User: How does this 94-residue minibinder sit on its target, the probable Fe(2+)-trafficking protein from Koribacter versatilis?

Target: MAHMVKCVKLGREAEGLEEPPFDSELGQKIYNNVSAEAWRGWTEHQKMLLNEYRLQPWKKEHQEFLVQQMEAYFFGEGSEAPKEFVPPSH

Starting binder: SKSLPEMIAELVREMRRLLREMPGFPFGNVSGPLPAEAYDAGEKIAAEIERRAREVLRRGEGSLSPEEREDLEDMIEYLRRIRASLERKRARAQ

Advisor: All structures and outcomes here are computed, not measured. The binder's first and third helices surround target Trp58. Binder loop residues Phe25, Pro26 and Phe27 cover a largely nonpolar surface including target Phe22, Leu50 and Val67, while basic residues on helix 3 pair with target Glu18 and Glu19. This design is the first incumbent, the best so far, on which changes are made.

User: Does the Asn29Met/Met75Phe/Tyr78Met/Arg88Asn variant bind less or more avidly?

Advisor: Far less avidly, by prediction. Binder Met29 trades a hydrogen bond to target Pro21's backbone for broader packing, and Phe75 reaches target Pro57. But position 78 leaves target Pro57 and Trp58, Asn88 loses the salt bridge to target Glu19, and the binder shifts. No single change can be blamed.

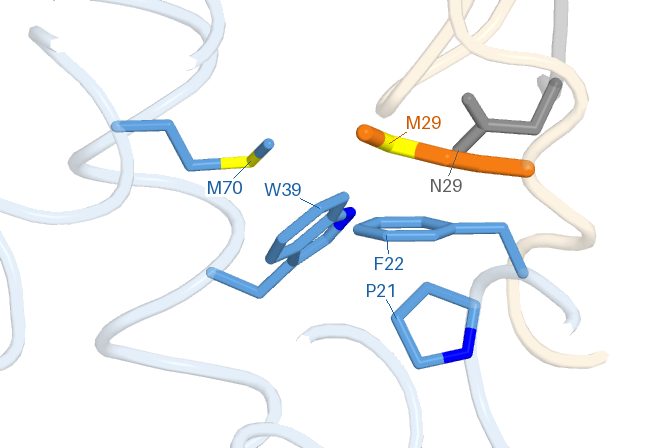
Asn29Met beside target Pro21, Phe22, Trp39 and Met70, with the old side chain gray, the new orange and the target blue. Only one of the repeated predictions is pictured each time, with dashes for its possible hydrogen bonds; only those that persist from model to model count as bonds in the text.

User: True or false: Arg16Val/Met75Leu/Tyr78Phe/Arg92His would favor binding.

Advisor: False; it is predicted to disfavor binding. Binder Leu75 and Phe78 still lie against target Trp58, but His92 gives up salt bridges to target Glu18 and Glu19, a plausible cost.

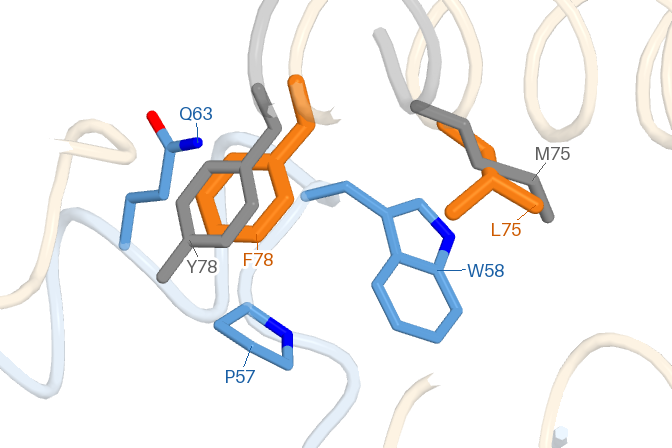
Tyr78Phe and Met75Leu near target Pro57, Trp58 and Gln63.

User: Arg20Leu/Phe27Asp: good idea or bad idea?

Advisor: Good idea; predicted affinity rises slightly, making this the incumbent. Binder Arg20 only grazed target Lys47, whereas leucine nestles against target Lys47 and Leu50. Binder Arg16 gains a hydrogen bond to target Leu50's backbone. These gains may just outweigh the nonpolar packing surrendered at binder position 27.

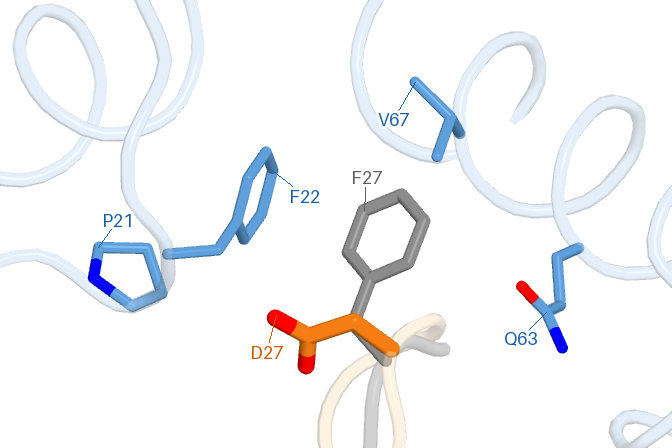
Phe27Asp near target Phe22, Gln63 and Val67.

User: Can I order Val12Ser/Arg16Leu/Pro23Ser/Phe25Ile without worrying about losing binding?

Advisor: No, binding is expected to drop. Binder Arg16 hydrogen-bonds to the backbone of target Leu50 and Leu55. Leucine contacts target Pro57 instead, but its side chain cannot donate those bonds, which probably contributes.

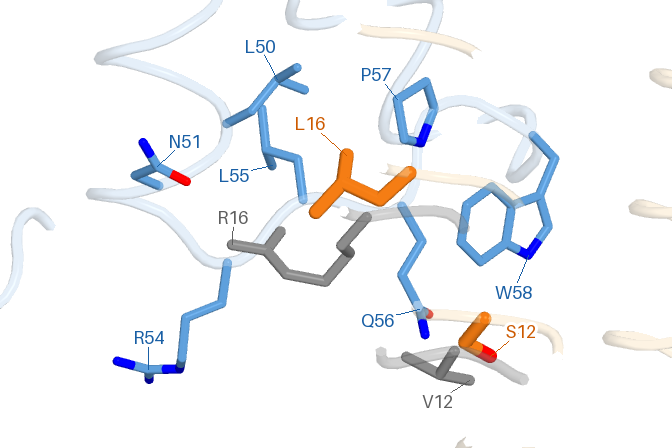
Arg16Leu and Val12Ser near target Leu50, Leu55, Pro57 and Trp58.

User: What's Met15Ile/Asp27Glu/Asp74Gln/Tyr78Phe likely to do to binding?

Advisor: Diminish it, the predictions say. Binder positions 15, 74 and 78 all keep touching target Trp58. The trouble may lie in the binder's loop, where Gly24 loses its hydrogen bond to target Gln46 and Pro26 leaves target Leu66 and Val67.

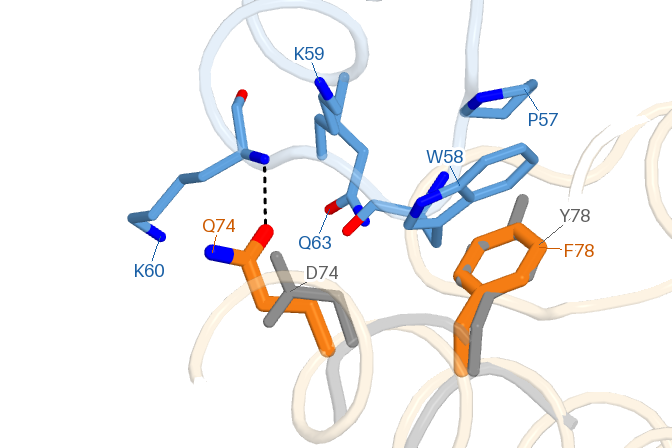
Tyr78Phe and Asp74Gln near target Pro57, Trp58 and Lys60.

User: Does Glu50Leu/Asp71His bind less or more avidly than the incumbent?

Advisor: About equally, as modelled, so the incumbent stays. Binder His71 exchanges a salt bridge with target Lys59 for packing against target Trp58 and Lys59 and an added hydrogen bond to target Gln56, perhaps an even trade. Binder position 50, on helix 2, makes no lasting contact either way.

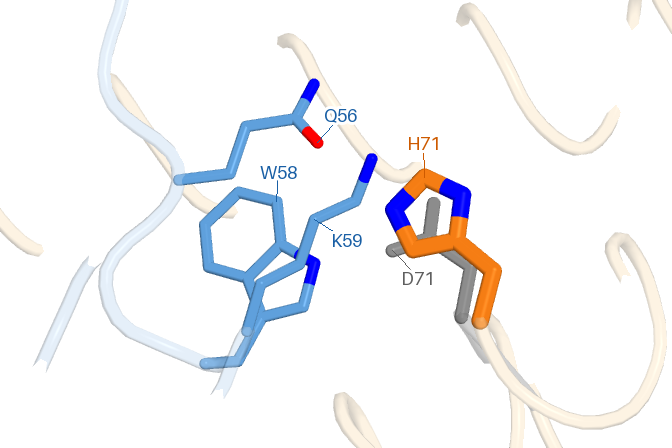
Asp71His beside target Gln56, Trp58 and Lys59.

User: True or false: Val12Gln/Met15Leu/Gly24Leu/Tyr78Ile would favor binding.

Advisor: False; computed binding weakens. Binder Ile78 keeps target Trp58 but loses Pro57, and binder Asp71 loses its salt bridge. Binder Leu24 retains the backbone hydrogen bond to target Gln46 without adding packing. Which change matters is unresolved.

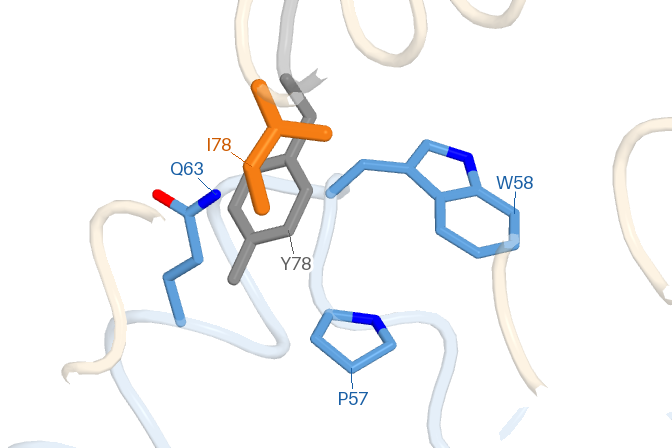
Tyr78Ile near target Pro57, Trp58 and Gln63.

User: Val12Tyr/Asp27Tyr/Asn29Leu/Ser31Ile: good idea or bad?

Advisor: Bad idea; predicted binding drops. Binder Tyr27 and Leu29 find nonpolar partners in target Val67 and Phe22. However, hydrogen bonds vanish from binder positions 29, 31 and 16 to target Pro21, Trp39 and Leu50, respectively, and the new packing apparently fails to compensate.

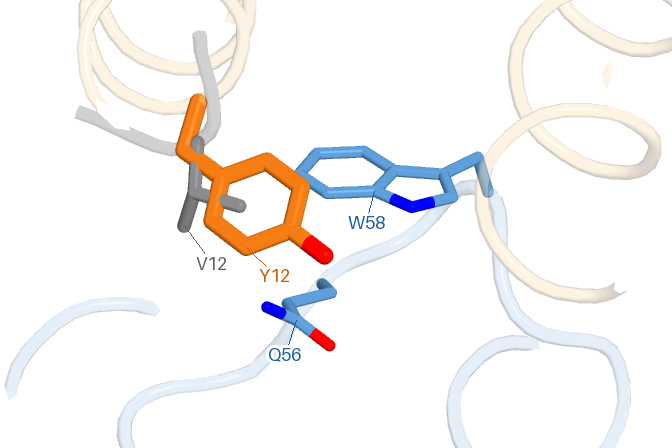
Val12Tyr beside target Gln56 and Trp58.

User: Can I order Asn29Val/Tyr78Phe without losing binding?

Advisor: Yes, binding is expected to hold about steady, though the incumbent stays. Binder Val29 replaces a hydrogen bond with packing against target Pro21 and Phe22. Binder Phe78 keeps tyrosine's contacts, suggesting the hydroxyl is dispensable.

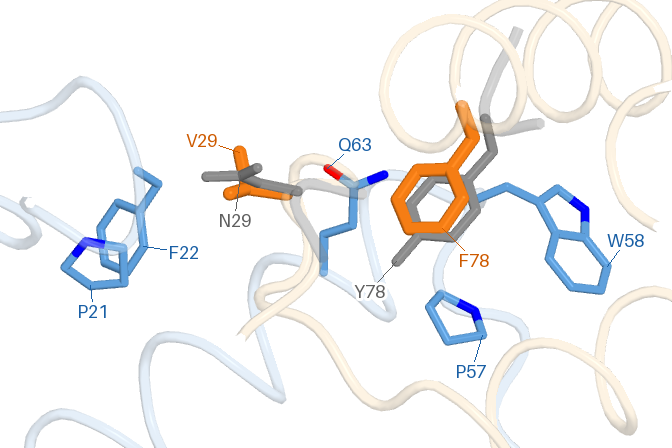
Tyr78Phe and Asn29Val with target Pro21, Phe22, Pro57 and Trp58.

User: What's Gly24Phe/Phe25His/Glu50Leu/Asp71His likely to do?

Advisor: Enhance predicted binding, and this variant becomes the incumbent. Binder Phe24 keeps glycine's backbone hydrogen bond and lays a ring across target Gln46, Leu50 and Pro57, the patch binder Phe25 covered in the starting design. Position 25 has since moved to target Pro21, Phe22 and Trp39, and histidine keeps Pro21 and Trp39. Because Glu50Leu/Asp71His alone was neutral, the loop pair probably drives the gain.

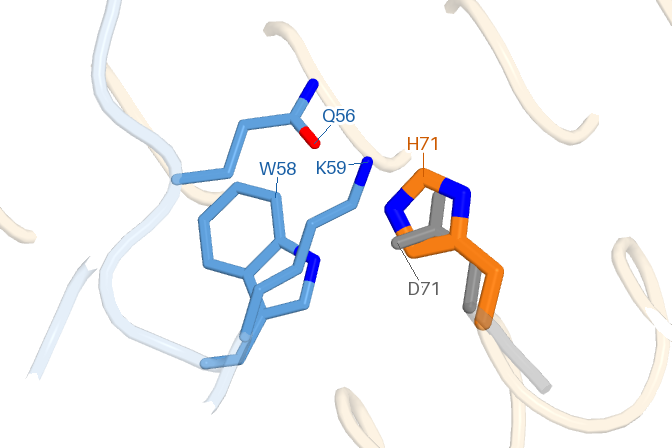
Asp71His with target Gln56, Trp58 and Lys59.

User: Does Asn29Thr/Ser31Thr/Arg52Lys/Tyr78His bind less or more avidly?

Advisor: More avidly, by prediction, so all four changes carry forward. Binder positions 29 and 31 had little contact left; now Thr29 meets target Phe22, and Thr31 meets target Pro21 and Trp39. Threonine's methyl group may suit these rings. Binder His78 keeps only target Trp58, and binder Lys52 is off the interface. The credit cannot be apportioned.

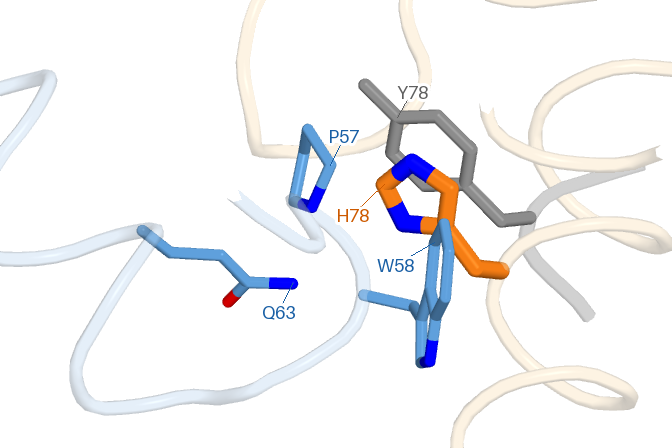
Tyr78His near target Pro57, Trp58 and Gln63.

User: True or false: Glu67Asp/Glu68Gln would favor binding.

Advisor: False; modelled binding declines. Neither of these helix 3 positions holds a target contact before or after, so the contacts offer no clear explanation.

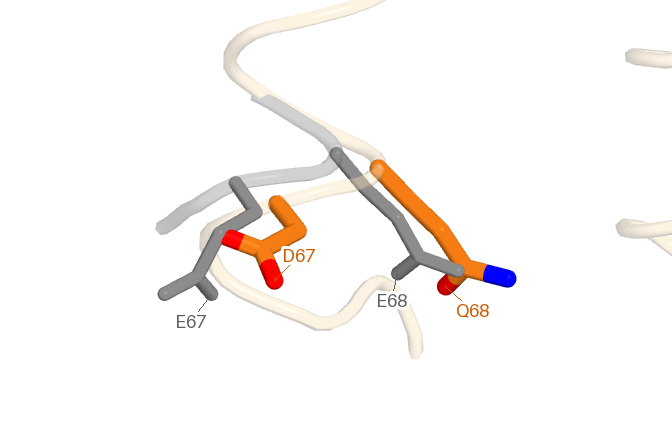
Glu67Asp and Glu68Gln, with no target residue close enough to draw.

User: Met15Ile/Leu20Arg/Phe24Gly/His78Phe: good idea or bad?

Advisor: Bad idea; predicted binding drops sharply. Binder Gly24 keeps its backbone hydrogen bond but uncovers target Gln46, Leu50 and Pro57, while binder Arg20 merely brushes target Lys47. Stripping both nonpolar side chains from around target Leu50 is the likeliest cause, since binder Ile15 and Phe78 still contact target Trp58.

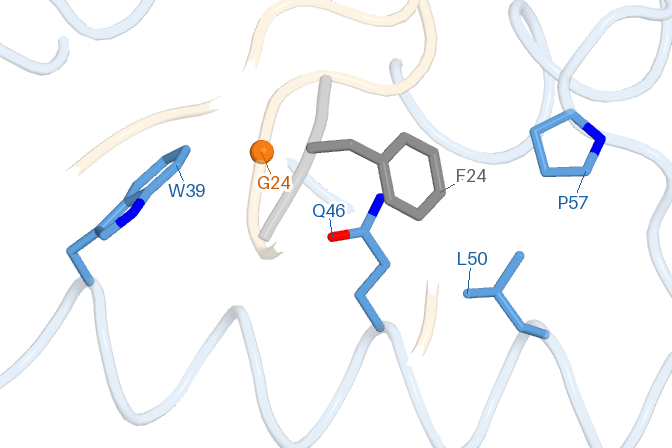
Phe24Gly near target Trp39, Gln46, Leu50 and Pro57.

User: Can I order Val12Lys/Arg16Leu without worrying about binding?

Advisor: No, expect it to drop. Both new side chains touch target Trp58, but Lys12 loses target Gln56, and Leu16 forfeits the hydrogen bonds to target Leu50 and Leu55. This again hints that binder Arg16 matters, although it is never changed alone.

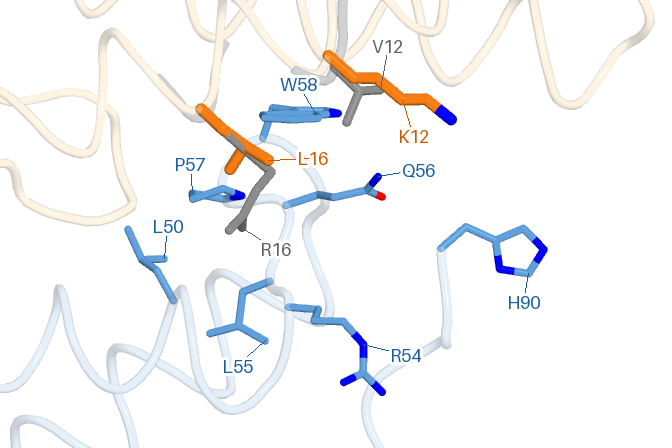
Arg16Leu and Val12Lys near target Leu50, Leu55, Gln56 and Trp58.

User: What's Pro26Asp/Thr29Asp/His71Glu/Met75Ile likely to do?

Advisor: Greatly diminish binding, as computed. Binder Asp26 touches target Val67 but loses proline's hold on target Gln63 and Leu66. Binder Asp29 scarcely reaches target Phe22, and Glu71 loses histidine's hydrogen bonds to target Gln56 and Trp58. Carboxylates are costly to remove from water, so they may fit poorly on the largely nonpolar surface beneath the loop.

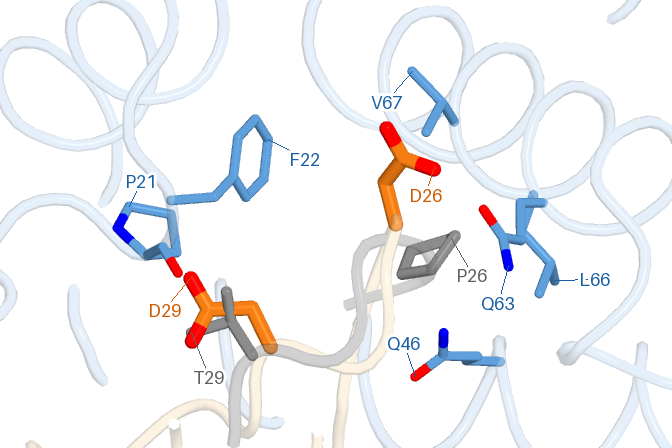
Pro26Asp and Thr29Asp near target Phe22, Gln63, Leu66 and Val67.

User: Which design is best overall?

Advisor: The incumbent, carrying Arg20Leu/Gly24Phe/Phe25His/Phe27Asp/Asn29Thr/Ser31Thr/Glu50Leu/Arg52Lys/Asp71His/Tyr78His. It is predicted to bind far better than the starting design, with a confidently modelled interface.

Final binder: SKSLPEMIAELVREMRRLLLEMPFHPDGTVTGPLPAEAYDAGEKIAAEILRKAREVLRRGEGSLSPEEREHLEDMIEHLRRIRASLERKRARAQ

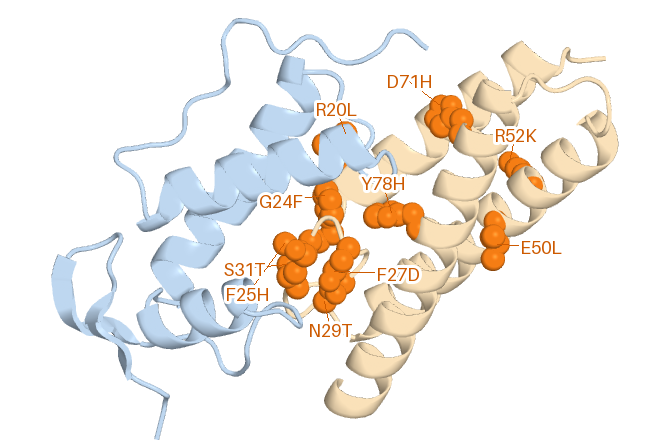
The final complex, target pale blue and binder pale orange, with side chains that differ from the start as orange spheres.

User: What does this target want from a binder?

Advisor: The predictions favor enclosing target Trp58 with nonpolar binder side chains, Val12, Met15, Leu19 and Met75, joined by His71, Asp74 and a ring at 78. They also favor binder Arg16 for hydrogen bonds to the target backbone, and basic residues at 89 and 92 facing target Glu19.

Around target Leu50, they favor leucine at binder position 20 and phenylalanine at 24. Further along the loop, they favor Pro26 against target Gln63 and Leu66, and threonines at 29 and 31 against target Pro21, Phe22 and Trp39.

They disfavor uncovering target Leu50, replacing binder Arg16 with a nonpolar residue, and placing acids together at binder positions 26, 29 and 71, although aspartate is tolerated at 27. Because the changes come in groups, each single-position preference remains an inference.